Q: What surface does the binder cover on its target, a translation elongation factor EFTu-like domain-containing protein? These are the sequences.

Target: MEEKIGEVTHYFGHIPAGIFKLAGTLKRGDKVHVKGATTDFTQEITSMQVDHKNVEEGKKGDEVGVEIDQKVRDGDEVFLVTQ

Starting binder: MLEERAREAAREVERLIERGSEEAIERARRKFYRYLREYGEAFREEIVRRARREDPDEGLEAQLAFGFAAAVERNQDAAFAIFVDAVRKRLARR

Computed backbone of the complex, before any changes:
């Protein structure tokens, strides 16, 4: 079961990390499926930052910084995986 | 003052990175980790400020790296690599 909850707006290669602009709720521990022209993977979200602070939850409208397992590109879609 | 010590510590690490030899970089890495422990937030802020000056994206990434709680050792390595890249960008502009 997958619901779109956001899109990638930036990628940082050293951590590595991405920024997701959220259209839904994302909680620490959730699984996401990131999809785009060159992107297709699933991962658990283990830490999130909003406004330079660690948070347990990101909400619609937030830009969240997350550690990511693979390279992502601006515009890639982020889906919440339930189950 | 702690802020002055952190600035001098960051400059010392920069000078080692500027020398560029493998030995200097390894010494810079060890001092970077030590100064993170010894000077804490003051050193982290100094590193972010110096990285941002060279490339705003590197400053943002360093700030994220220092903020993620779950992988402190890996994030220290990332922060050092970011700082090395920032110093090298400054040298390339000379």
């Amino acid at each position: 079961m997958e619901e779109k909850i956001g899109e990638v707006t930036h990628y940082f290669g050293h951590i590595p990390a991405g920024i997701f602009k959220l259209a839904g709720t994302l909680k620490r521990g959730d699984k996401v499926h990131v999809k785009g022209a060159t992107t297709d993977f699933t991962q658990e979200i283990t830490s999130m930052q909003v406004d330079h602070k660690n948070v347990e939850e990101g909400k619609k409208g937030d830009e969240v910084g997350v550690e990511i397992d693979q390279k992502v590109r601006d515009g890639d879609e982020v889906f919440l995986v339930t189950q | 003052m702690l802020e002055e010590r952190a600035r001098e510590a960051a400059r010392e690490v920069e000078r080692l990175i500027e020398r560029g030899s493998e030995e200097a970089i390894e010494r810079a890495r060890r001092k970077f980790y030590r100064y993170l422990r010894e000077y804490g937030e003051a050193f982290r802020e100094e590193i972010v400020r110096r990285a941002r000056r060279e490339d705003p994206d590197e400053g943002l990434e360093a700030q994220l790296a220092f903020g993620f709680a779950a992988a402190v050792e890996r994030n220290q390595d990332a922060a050092f690599a970011i700082f090395v890249d920032a110093v090298r960008k400054r040298l390339a502009r000379r």

A: It covers a patch of strands and loops. The target's Phe12, His14 and Ile15 lie on one side, with Gln49, His52, Asn54 and Glu67 alongside, and the binder meets them with its fourth and fifth helices. All structures and outcomes here are computed, so effects on binding are presumably sensible estimates, but none is a measurement.

Q: Taking the starting design as the incumbent, what does D57H do?

A: Predicted affinity is far lower. The binder's Asp57 only grazes the target's His10 and Phe12, yet with histidine the model cannot place the binder reliably. Such light contact does not explain the loss, though the acid's charge or small size may matter.

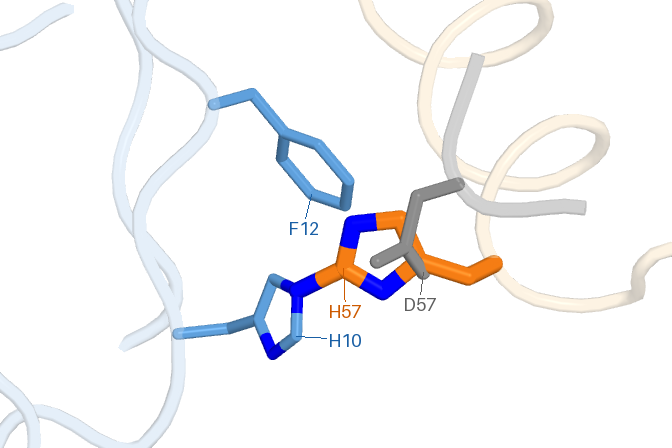
D57H beside the target's His10 and Phe12, with the old side chain gray, the new one orange and target residues blue. Each close-up shows one of several predicted models, with close polar atoms joined by dashes; the description keeps to bonds found in a majority of the models.

Q: What about L60E/R74E?

A: This design is a better predicted binder and becomes the incumbent. Like leucine, the binder's Glu60 rests against the target's Phe12, but it adds a hydrogen bond to His52. Replacing the binder's Arg74 gives up a salt bridge to the target's Glu67 and a hydrogen bond to the Ile15 backbone. The new bond may help, but neither substitution is isolated.

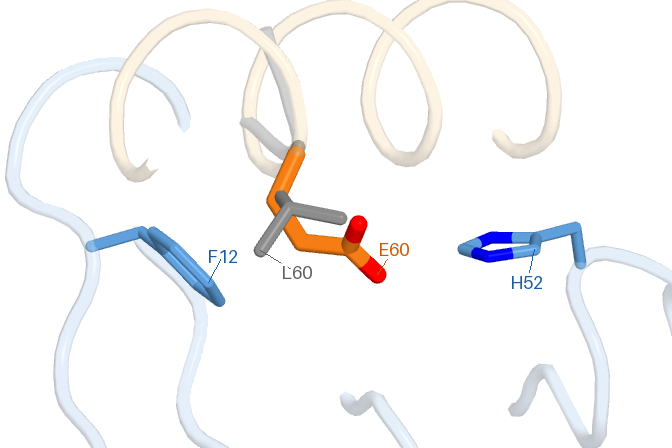
L60E with the target's Phe12 and His52.

Q: How does E60L/N75Y compare?

A: The pair is predicted to be damaging. Leucine at binder position 60 keeps the target's Phe12 but loses the bond to His52. The binder's Tyr75 hydrogen-bonds to the target's Glu67, as Asn75 does, and adds packing against it and Ile15. Meanwhile the binder's Glu61 and Ala78 lose contacts with Ile15, so the larger ring may displace its neighbours.

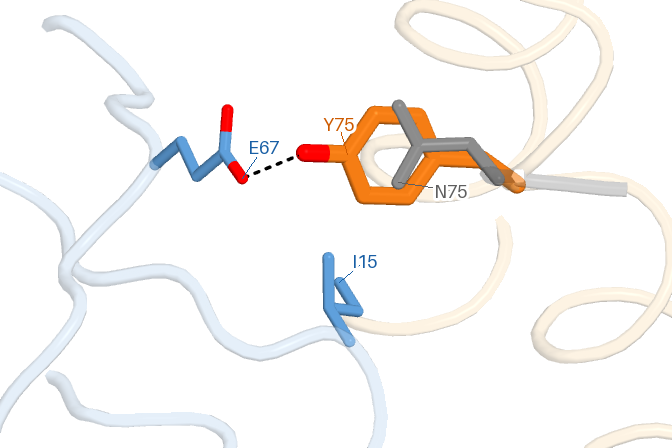
N75Y with the target's Ile15 and Glu67.

Q: And D57A/E61I?

A: It is much less likely to bind, by the model, which settles on no clear arrangement. In the incumbent, the binder's Asp57 hydrogen-bonds to the target's His10. The binder's Glu61 bonds to the backbone of the target's Gly13, His14 and Ile15, and to the His14 side chain. Neither replacement has a polar group to do this.

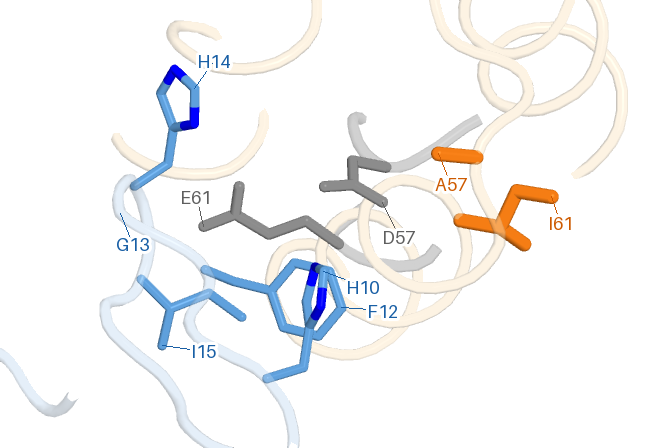
D57A/E61I with the target's His10 and its loop from Phe12 to Ile15.

Q: What comes of A65I/N75I?

A: Predicted affinity falls sharply, and the binder's position becomes uncertain. Its Ala65 sits against the target's Ile15, where isoleucine may be too bulky. Isoleucine at binder position 75 also cannot reproduce asparagine's hydrogen bond to the target's Glu67.

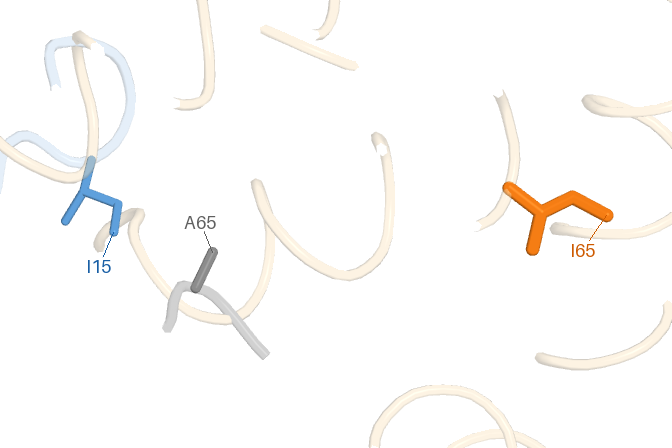
A65I next to the target's Ile15.

Q: How does L64F/I82K fare?

A: It is a far poorer predicted binder, with no dependable placement. The binder's Leu64 fits against the target's Phe12 and Gln49, and a rigid ring may not suit that space. Lysine also puts a charge where the binder's Ile82 offers a nonpolar surface to the target's His14.

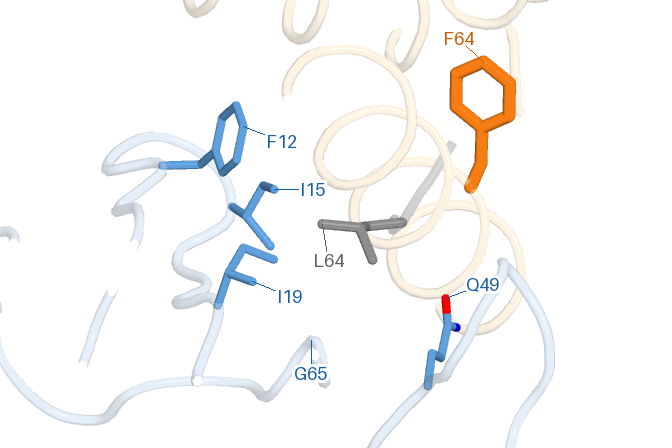
L64F among the target's Phe12, Ile15, Ile19, Gln49 and Gly65.

Q: What is the effect of E61L/G67R?

A: The model finds it severely damaging and gives no trustworthy complex. Leucine cannot accept the hydrogen bonds that the binder's Glu61 takes from the target's loop. The binder's Gly67 bonds through its backbone to the target's Asn54, a close approach that arginine could obstruct.

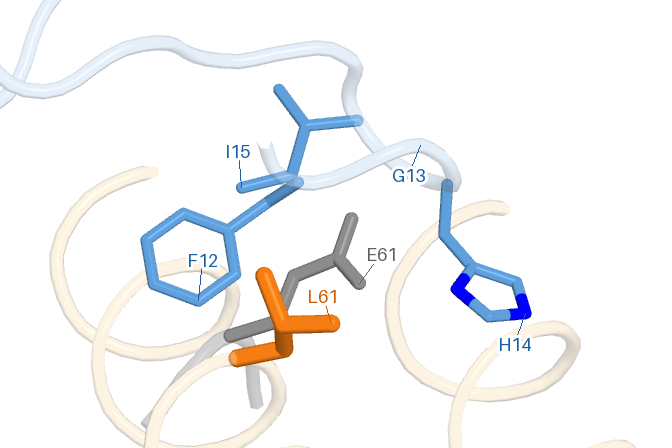
E61L facing the target's Phe12, Gly13, His14 and Ile15.

Q: And F68L/A78S?

A: Predicted affinity is much lower, with the docking unresolved. The binder's Phe68 spans the target's Ile15, Ser47, Met48, Gln49, Val66 and Glu67, and leucine would probably cover less of that patch. Serine adds a hydroxyl where the binder's Ala78 meets the target's His14 and Ile15, a partly greasy spot.

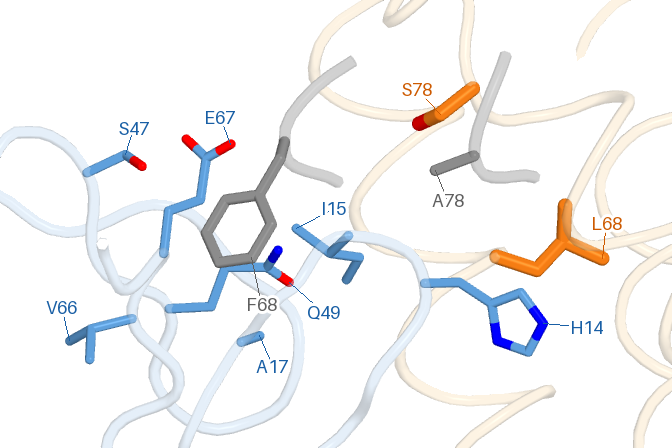
F68L/A78S with target residues including His14, Ile15, Gln49 and Glu67.

Q: What happens with E61Y/D85M?

A: This design is far less likely to bind, by the model, and has no well-defined position. The binder's Glu61 and Asp85 both hydrogen-bond to the target's His14, and both acids go at once. A tyrosine hydroxyl is probably a poor stand-in for a carboxylate, and methionine is nonpolar.

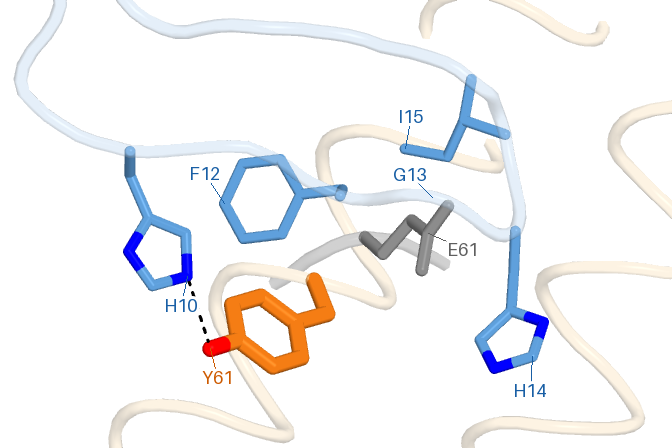
E61Y near the target's His10, Phe12, Gly13, His14 and Ile15.

Q: What does E58D do?

A: It is predicted to be highly damaging, leaving no convincing complex. The binder's Glu58 just brushes the target's His14, so contacts do not account for this. Aspartate favors helices less than glutamate and might unsettle the fourth helix.

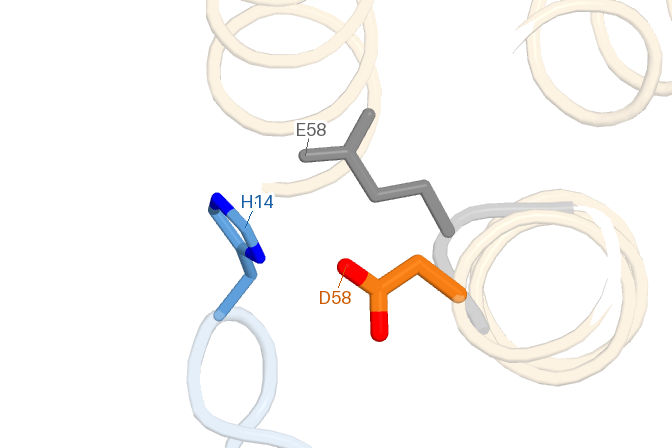
E58D beside the target's His14.

Q: How about F68R/A78Y?

A: Predicted affinity drops steeply, and the model cannot seat the binder with confidence. Arginine swaps the broad nonpolar ring of the binder's Phe68 for a flexible, charged chain. Tyrosine may crowd the target's His14 and Ile15, which the binder's small Ala78 touches. Either could be responsible.

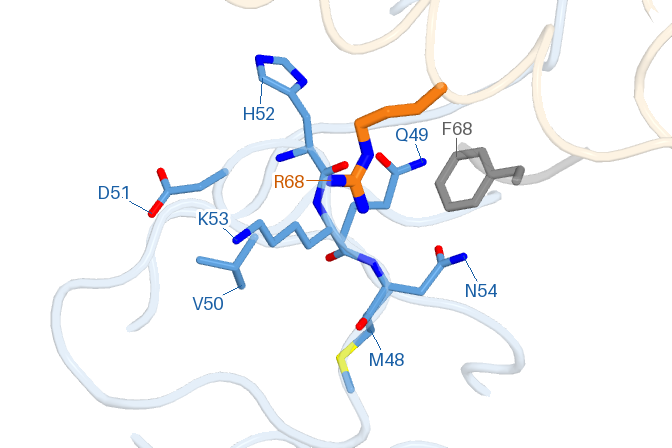
F68R with the target's stretch from Met48 to Asn54.

Q: And E61N/G67N?

A: The result is a much poorer predicted binder whose placement is unclear. Asparagine can form hydrogen bonds, but it is shorter than the binder's Glu61 and uncharged, so it may grip the target's loop poorly. A side chain at binder position 67 could again hinder the approach to the target's Asn54.

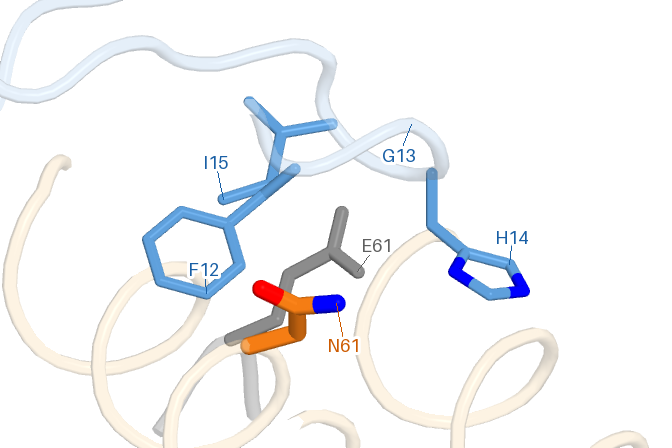
E61N with the target's Phe12, Gly13, His14 and Ile15.

Q: Where does E60I/D85Q stand?

A: Far below the incumbent in predicted affinity, without a reliable binding position. Isoleucine cannot make the bond from the binder's Glu60 to the target's His52. Glutamine changes both the reach and the charge of the binder's Asp85, which may spoil its bond to the target's His14.

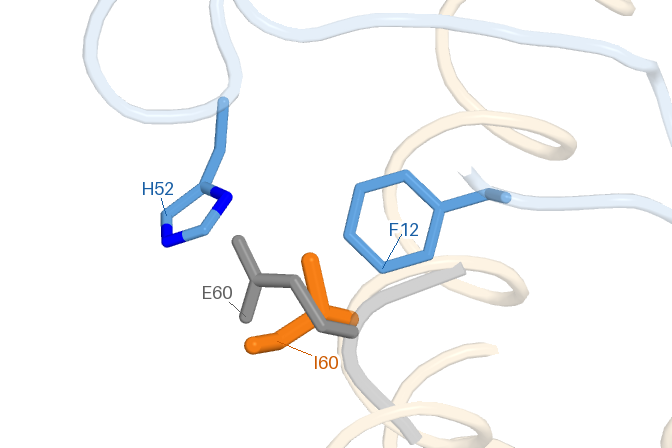
E60I with the target's Phe12 and His52.

Q: What about E61K/L64F?

A: It is predicted to be very damaging, and no credible complex emerges. Lysine at binder position 61 offers a hydrogen-bond donor where the target's backbone NH groups presumably need an acceptor. Phenylalanine again replaces the binder's Leu64 beside the target's Phe12, so the blame cannot be divided.

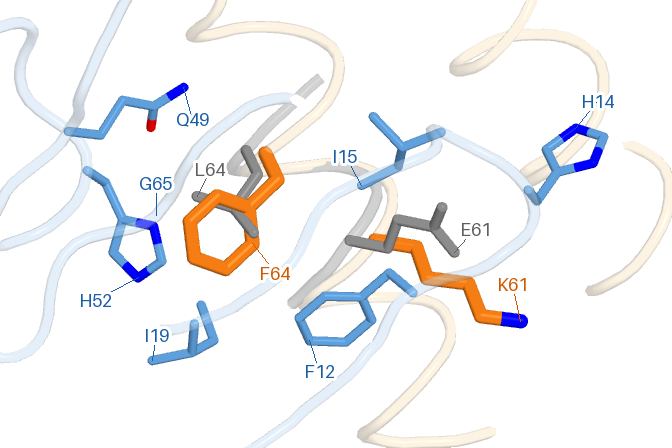
E61K/L64F with target residues including Phe12, His14, Ile15 and Gln49.

Q: And E61A/A65V?

A: Predicted affinity is lower, though the binder still docks. Its Ala61 touches only the target's Phe12, losing all of glutamate's hydrogen bonds, while its Val65 keeps the contact with Ile15. The binder's Leu64, Ala81 and Asp85 gain packing on the target's loop, which may partly compensate. Perhaps a small side chain at 61 costs less than an ill-fitting larger one, though the accompanying substitutions differ.

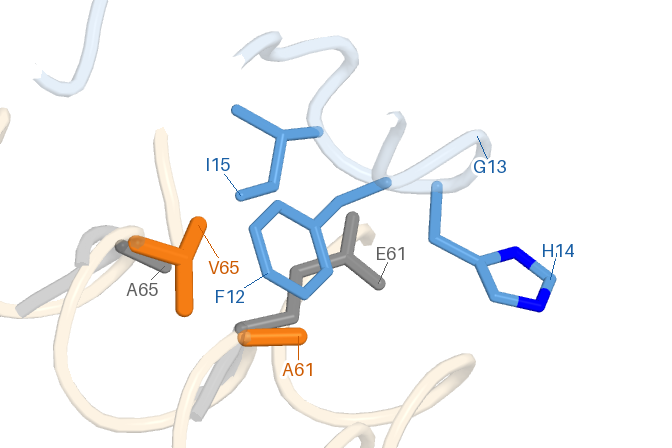
E61A/A65V against the target's Phe12, Gly13, His14 and Ile15.

Q: What does E58L do?

A: Predicted affinity is much higher, and this design becomes the incumbent. The binder's Leu58 only skims the target's His14, just as glutamate does, so contacts do not explain the gain. Leucine favors helices and removes a charge from an acidic stretch. Since aspartate here goes the opposite way, helix stability is a plausible reason.

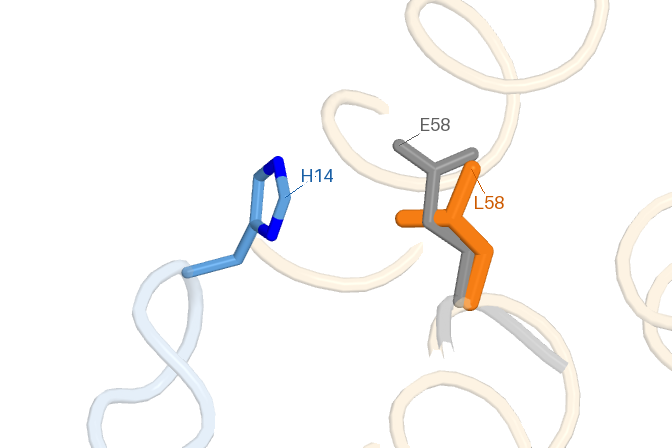
E58L beside the target's His14.

Q: How does A69G/A92R fare?

A: It is predicted to be advantageous, and both substitutions are kept. Neither binder position, 69 in a loop or 92 in the fifth helix, touches the target steadily before or after. The binder's Phe68 trades the target's Met48 for Gly65, and the binder's Asn75 loses its bond to the target's Glu67. Glycine may let the neighbouring ring resettle, but the cause is unclear.

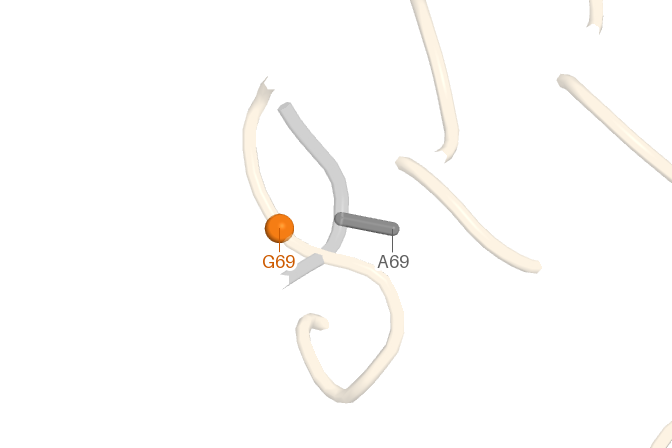
A69G, with no target residue near enough to be drawn.

Q: Which design is best overall?

A: The one carrying E58L/L60E/A69G/R74E/A92R. It is a far better predicted binder than the start, and its interface is confidently modelled.

Final binder: MLEERAREAAREVERLIERGSEEAIERARRKFYRYLREYGEAFREEIVRRARREDPDLGEEAQLAFGFGAAVEENQDAAFAIFVDAVRKRLRRR

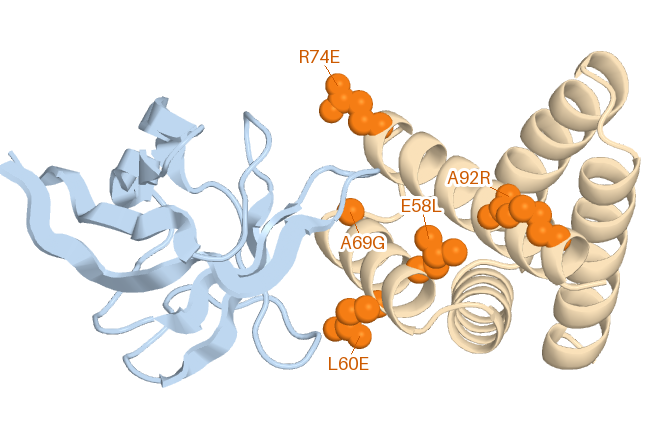
The whole final complex, with the target pale blue, the binder pale orange and side chains that differ from the start as orange spheres.

Q: What does this target want from a binder?

A: The predictions favor glutamate at binder position 61, hydrogen-bonded to the target's loop from Gly13 to Ile15, supported by Asp57 at the target's His10 and Asp85 at its His14. For packing, they favor Leu64 against the target's Phe12, Phe68 across the patch from Ile15 to Glu67, and Ile82 on His14. Small residues suit the close approaches at binder positions 65, 67 and 78.

At the binder's edge, they favor leucine at 58 and glutamate at 60, although the latter's bond to the target's His52 is absent from the final complex. The starting salt bridge from the binder's Arg74 appears dispensable.

They disfavor histidine at 57, aspartate at 58, and designs that replace Glu61 or Phe68 or add bulk at the close approaches. Only the single substitutions at 57 and 58 isolate an effect, so the other preferences are inferred from pairs.